User: The target is the HPr-rel-A system PqqD family peptide chaperone from Methylovulum.

Target sequence: MLKNYTVDLPPNGWVWFRFWEDECVVFHELSGQIHLIAEMGAFLLKLISEQPYTRSQLLAHFVNSFELSIDFNLEEFLDKLIIEYQNLGLLTVTENS

Starting binder: HNISEEDANKLIEQYFRLVKRAKKYIPEFIELFAELEKEGKMNPEQKKKFEEIKRLYKEGKTDPIALLKKAFQLYPSIIRSLAAQ

Predicted complex (target, then binder):
Amino acid sequence: MLKNYTVDLPPNGWVWFRFWEDECVVFHELSGQIHLIAEMGAFLLKLISEQPYTRSQLLAHFVNSFELSIDFNLEEFLDKLIIEYQNLGLLTVTENS
Amino acid sequence: HNISEEDANKLIEQYFRLVKRAKKYIPEFIELFAELEKEGKMNPEQKKKFEEIKRLYKEGKTDPIALLKKAFQLYPSIIRSLAAQ
């Protein structure tokens, strides 16, 4: 069974972003925490700030936007990044059955 | 939850980079708030918070990250007030 999920911003609107080039500053209102995020993490947040994306769509965008070596495990990297940001409250994941 | 020395060094590095970015972004917020005030888009409570942000910025004695948080707290407040109209 292929891993299916959709990634979006948290539904409560408590996360705010300011993007500069390849970085963003993220404010999580409920925790009061600020994060400085760069490169691939900032790219992920910029994508989902515009619309929700499925895992497959995110993978395609990363492949198109970064020159990744053939040895780089993008799927593992992306899955770990999404879990990390979900734990920080920066995004929401919906698993598709 | 124990933090490794490597993880602690990463947090310290991120803190200093955020300080540098906050010093850059705070003036951009102040310009944004000044335009919103000029357009009549702030209520009295929001104007008071904006005056506090300007005073703290001018004094130069407030932790840049703390000041950035105040700006990020004010901005959504204004947007939500406008959306409720």
């Amino acid at each position: 069974m292929l891993k299916n999920y959709t990634v979006d911003l948290p539904p409560n609107g408590w996360v705010w972003f300011r993007f500069w080039e390849d970085e963003c500053v993220v404010f999580h209102e409920l925790s009061g925490q600020i994060h400085l995020i760069a490169e691939m993490g900032a790219f992920l947040l910029k994508l989902i700030s515009e619309q929700p994306y499925t895992r497959s769509q995110l993978l395609a965008h990363f492949v198109n936007s970064f020159e990744l070596s053939i040895d780089f495990n993008l799927e593992e990297f992306l899955d770990k990044l999404i879990i990390e940001y979900q734990n920080l409250g920066l995004l929401t994941v919906t698993e598709n059955s | 939850h124990n933090i490794s020395e490597e993880d602690a060094n990463k947090l310290i590095e991120q803190y200093f980079r955020l300080v540098k970015r906050a010093k850059k972004y705070i003036p951009e917020f102040i310009e944004l708030f000044a335009e919103l005030e000029k357009e009549g888009k702030m209520n009295p409570e929001q104007k008071k918070k904006f005056e506090e942000i300007k005073r703290l910025y001018k004094e130069g004695k407030t932790d840049p990250i703390a000041l950035l948080k105040k700006a990020f707290q004010l901005y959504p407040s204004i947007i939500r007030s406008l959306a409720a109209q």

Model: All structures and binding outcomes here are predictions drawn from computed models of the interface, not measurements.

User: What does E28P do in the binder's first helix?

Model: It is predicted to impair binding. Neither this candidate nor the starting design settles into a reliable pose, so contacts cannot explain the loss, though proline often disrupts helices.

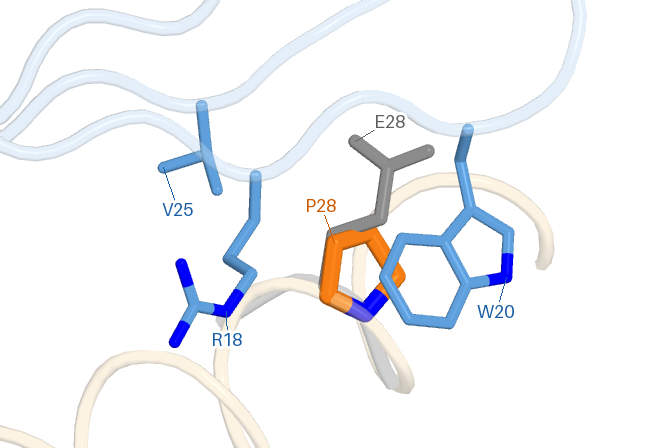
E28P near target R18, W20 and V25, with the old binder overlaid on the new pose, the old side chain gray, the new one orange and target residues blue. Only one of the repeated predictions is pictured each time, with dashes for its possible hydrogen bonds; some don't hold up in repeat predictions, and the text doesn't count them.

User: And P76F, in the third helix?

Model: That scores below the starting design. The binder's placement remains uncertain, leaving no contacts to interpret.

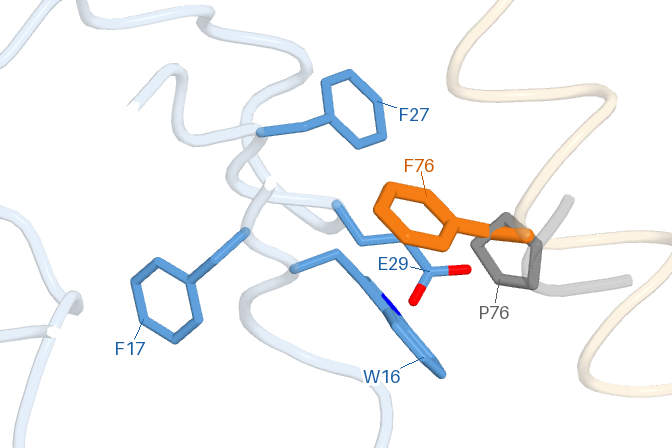
P76F with target W16, F17, F27 and E29.

User: What about R80L, further along that helix?

Model: It is expected to hurt. Leucine removes a positive charge, but without a dependable pose the cause is unclear. The starting design remains the running best.

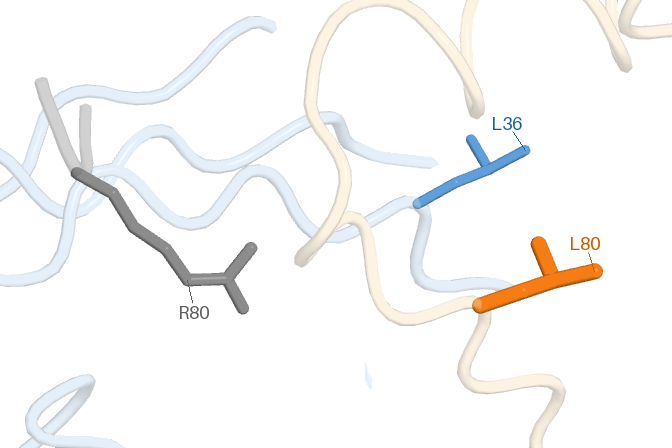
R80L near target L36, with the old binder overlaid on the new pose.

User: How does R21H fare in the first helix?

Model: It brings a large predicted gain and becomes the running best. The binder now docks convincingly, with H21 resting against target W20, E23, V25 and L36 and hydrogen bonding to E23. A compact ring with polar nitrogens may suit this partly greasy, partly acidic spot better than a long arginine.

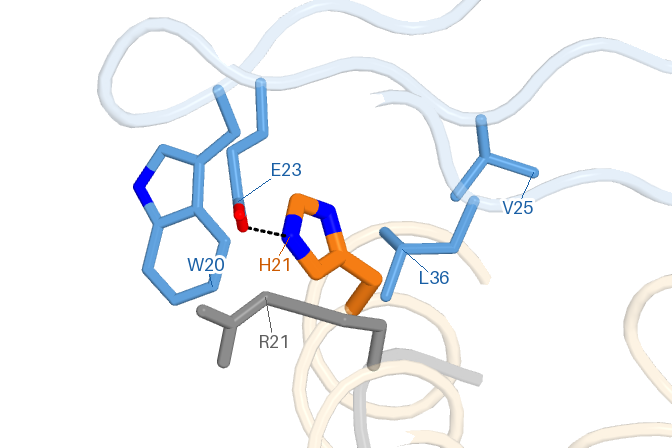
R21H with target W20, E23, V25 and L36.

User: What if that position takes leucine, H21L?

Model: The candidate scores far below the running best, and its pose becomes unreliable. Leucine cannot form the hydrogen bond to target E23, which suggests that hydrophobic bulk alone is insufficient here.

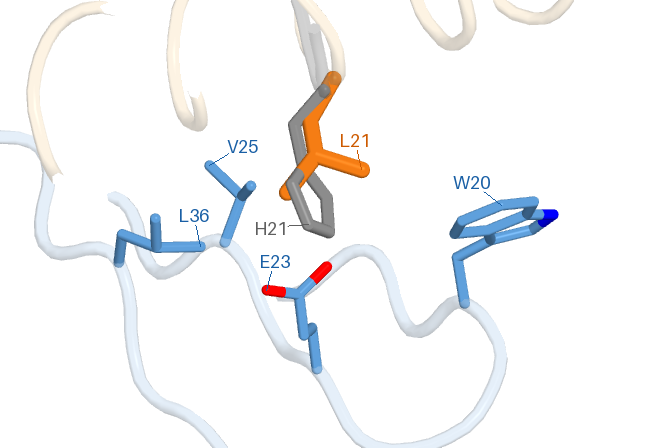
H21L with target W20, E23, V25 and L36.

User: And H21R together with I79Q?

Model: The pair is predicted to impair binding severely, leaving no clear docking. It removes the histidine and makes binder I79, which touched target W16, polar. Restoring the starting arginine could be enough to explain this, so the effect of I79Q is unknown.

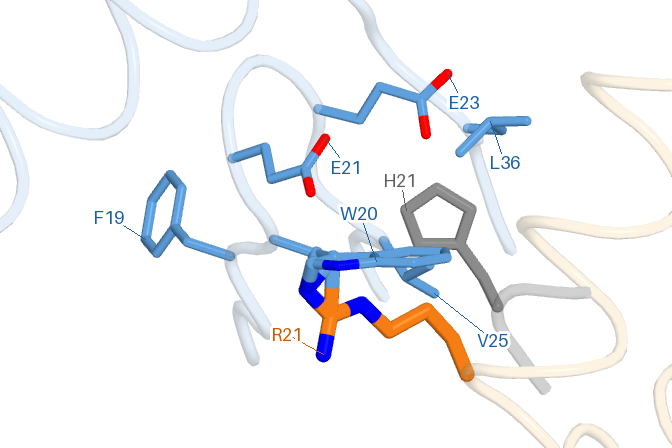
H21R with target F19, W20, E21, E23, V25 and L36.

User: What comes of Q14Y, earlier in the first helix?

Model: It is expected to help, and it joins H21 in the running best. Glutamine only grazed target L36, whereas tyrosine lies against it and hydrogen bonds to its backbone. Binder L18 now reaches L36 too. Tyrosine probably suits this strand by offering both a nonpolar face and a polar tip.

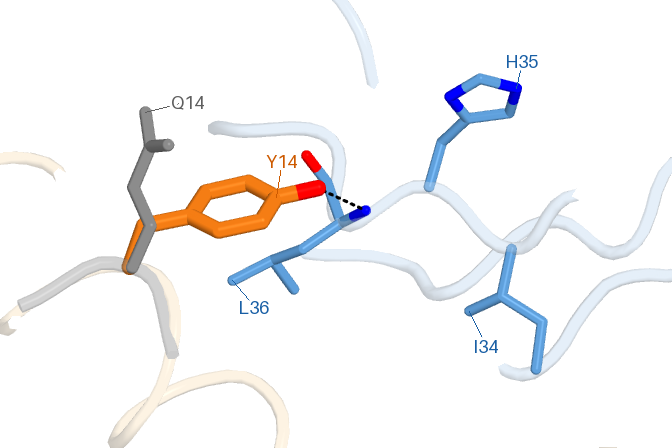
Q14Y with target I34, H35 and L36.

User: How about F29L with F72D?

Model: Together they give a large predicted loss, and the pose is no longer trustworthy. Binder F29 leaned on target R18, while F72 nestled among target W16, R18, V25 and F27. A charge in that largely hydrophobic patch is plausibly costly, but the two changes cannot be separated.

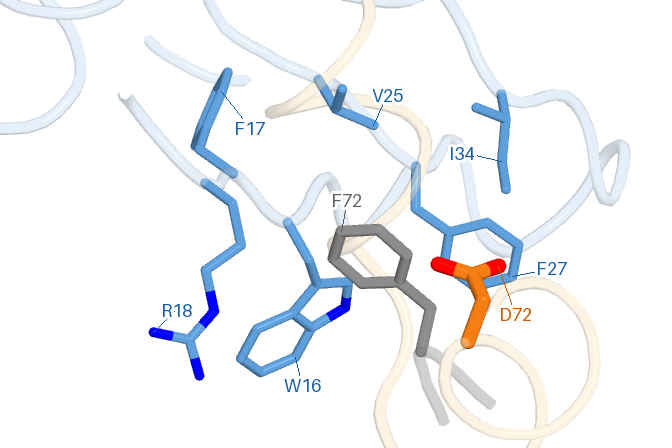
F72D overlaid on the earlier design's pose, with target W16, F17, R18, V25, F27 and I34.

User: And L68Y with F72M, both in the third helix?

Model: This candidate also scores far below the running best, without a credible pose. Binder L68 sat against target I34, and tyrosine may crowd that spot, while methionine lacks the flat ring of F72. Either change could be responsible.

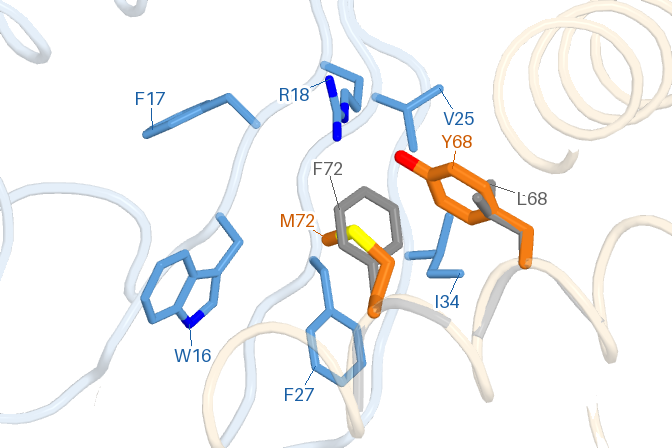
F72M and L68Y overlaid on the earlier design's pose, with target W16, F17, R18, V25, F27 and I34.

User: What do E31A and L32E do in the first helix?

Model: They are predicted to improve binding, and both enter the running best. Binder position 31 makes no lasting contact either way. L32 only brushed target R18, but E32 forms a salt bridge with it, and binder F72 gains contact with target I34. The charge pairing is a likely contributor, although neither change appears alone.

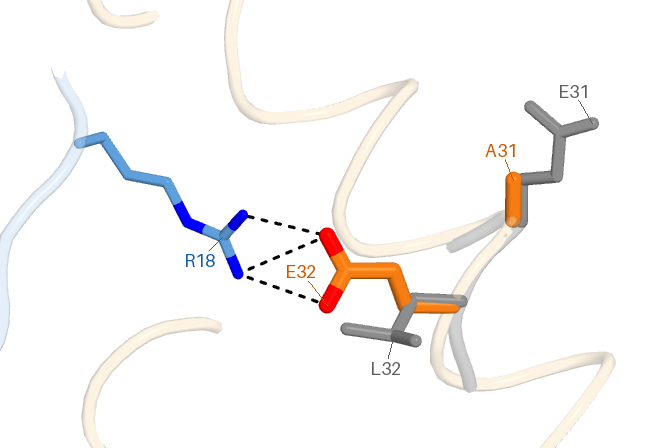
L32E and E31A with target R18.

User: What about Y75R in the third helix?

Model: It is expected to hurt badly. Tyrosine rested on target W16, whereas arginine puts a positive charge near target R18, and binder F72 loses its contact with target I34. Repulsion between the arginines is a plausible cause.

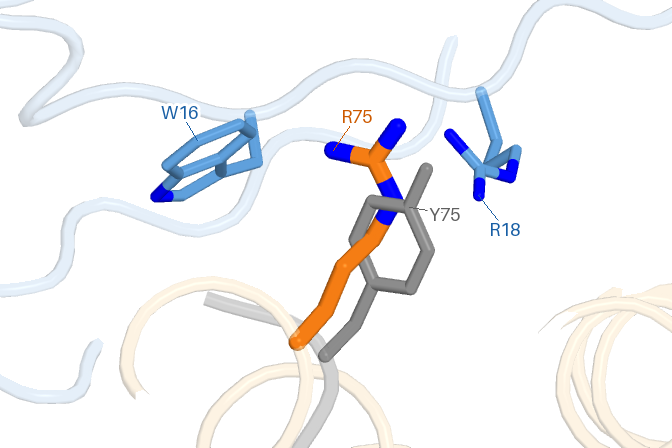
Y75R with target W16 and R18.

User: And Y75Q with P76A?

Model: This pair scores above the running best and is carried forward. Q75 only skims target W16, while A76 keeps proline's contact with W16 but loses target E29. Binder E28 gains a salt bridge to target R18, and binder K69 and F72 leave target I34, picking up target F27 and F17, respectively. Removing proline may let the helix settle differently, but the credit belongs to the pair. Tyrosine at 75 appears dispensable, at least alongside A76.

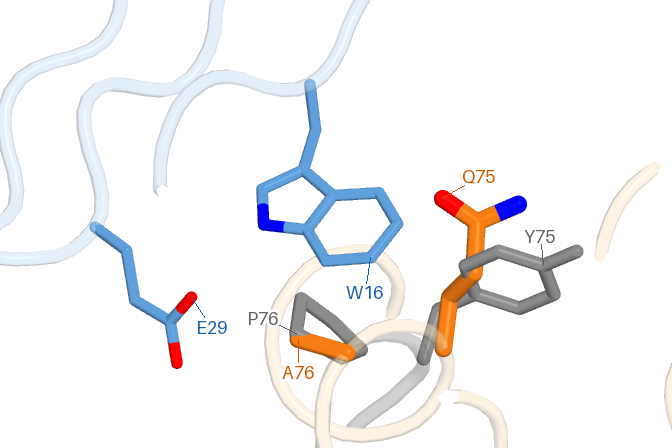
P76A and Y75Q with target W16 and E29.

User: How does L68Y do by itself?

Model: The result is a large predicted loss. Tyrosine keeps target I34 and adds V25, and binder K69 and F72 regain I34. However, binder L18 loses target L36, H21 packs less against target E23, and binder Y25 shifts its backbone hydrogen bond from target R18 to F19. The larger ring seems to nudge the first helix out of place, so extra contact need not mean a better fit.

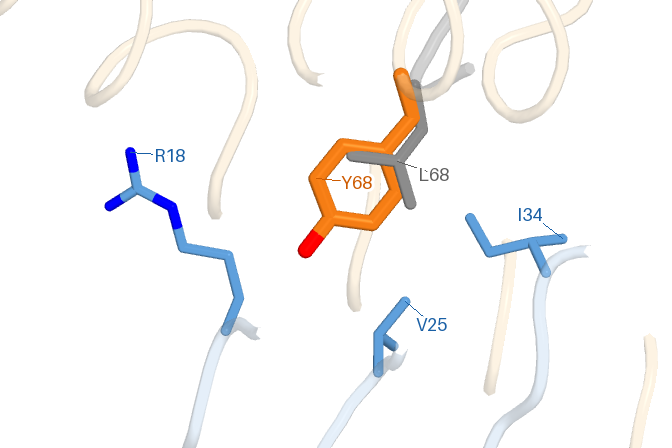
L68Y with target R18, V25 and I34.

User: What happens with F72H?

Model: It is predicted to impair binding sharply, and the docking becomes uncertain. Phenylalanine fitted among target W16, F17, R18, V25 and F27. Histidine keeps a ring but is smaller and more polar. Together with the aspartate and methionine candidates, this suggests a need for a large nonpolar ring.

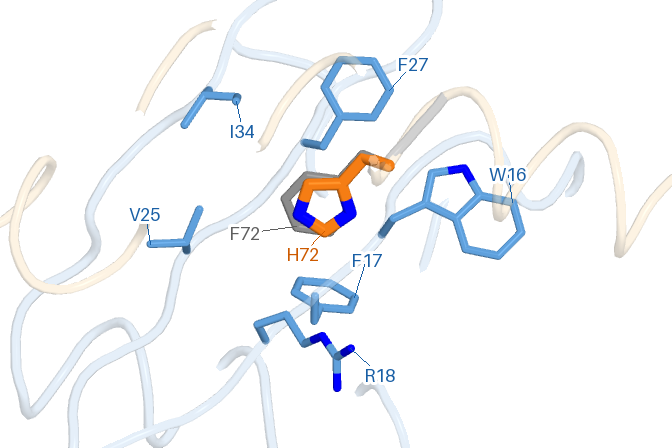
F72H overlaid on the earlier design's pose, with target W16, F17, R18, V25, F27 and I34.

User: And E28R in the first helix?

Model: It scores below the running best. Glutamate formed a salt bridge with target R18, while arginine finds no stable partner. Losing that attraction probably accounts for the drop.

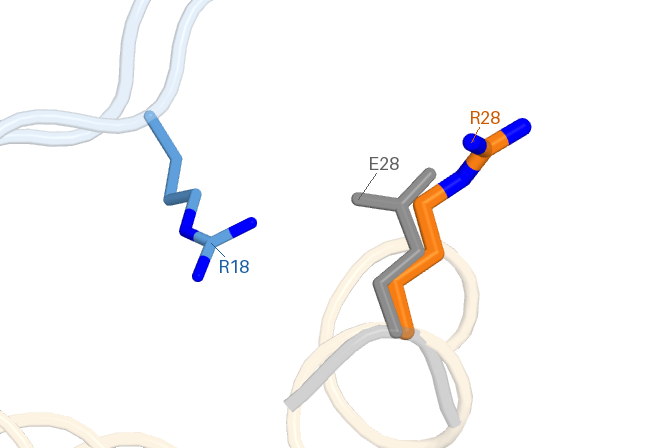
E28R with target R18.

User: What about K24E, one turn earlier?

Model: It is expected to hurt greatly. Both side chains touch target W20, but binder L18 loses target L36, and these contacts do little to explain so large a loss. An acid may be unwelcome beside the tryptophan ring and the nearby target E21 and E23.

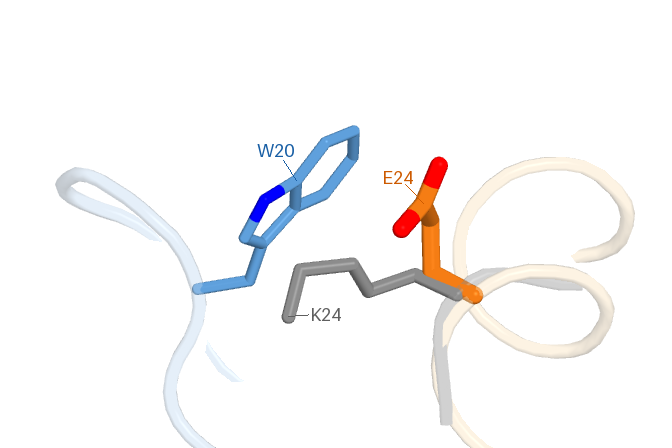
K24E with target W20.

User: Which design comes out best overall?

Model: The one carrying Q14Y, R21H, E31A, L32E, Y75Q and P76A. It scores far above the start and has a confidently modelled interface.

Final binder: HNISEEDANKLIEYYFRLVKHAKKYIPEFIAEFAELEKEGKMNPEQKKKFEEIKRLYKEGKTDPIALLKKAFQLQASIIRSLAAQ

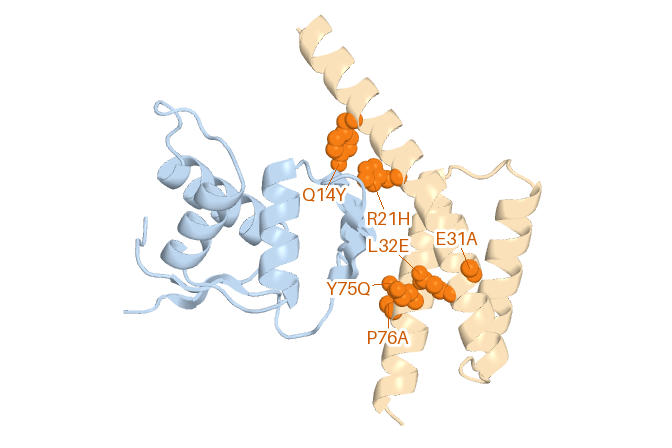
The whole final complex, with the target pale blue, the binder pale orange and side chains that differ from the start as orange spheres.

User: What does this target want from a binder?

Model: The predictions favor two helices lying across its strands. On the binder's first helix, they favor histidine at 21, combining packing with a hydrogen bond to target E23, and tyrosine at 14 against target L36. Lysine suits 24, beside target W20, and glutamates at 28 and 32 pair with target R18. Binder R17, L18 and Y25 support this face in the model, though they are untested.

On the third helix, the predictions favor phenylalanine at 72 in the patch around target W16, V25 and F27, and leucine at 68 against target I34. Neutral Q75 and small A76 do well together near target W16.

They disfavor leucine or arginine at binder position 21, a smaller or polar replacement at 72, tyrosine's bulk at 68, an acid at 24, and positive charge at 28 or 75, close to target R18.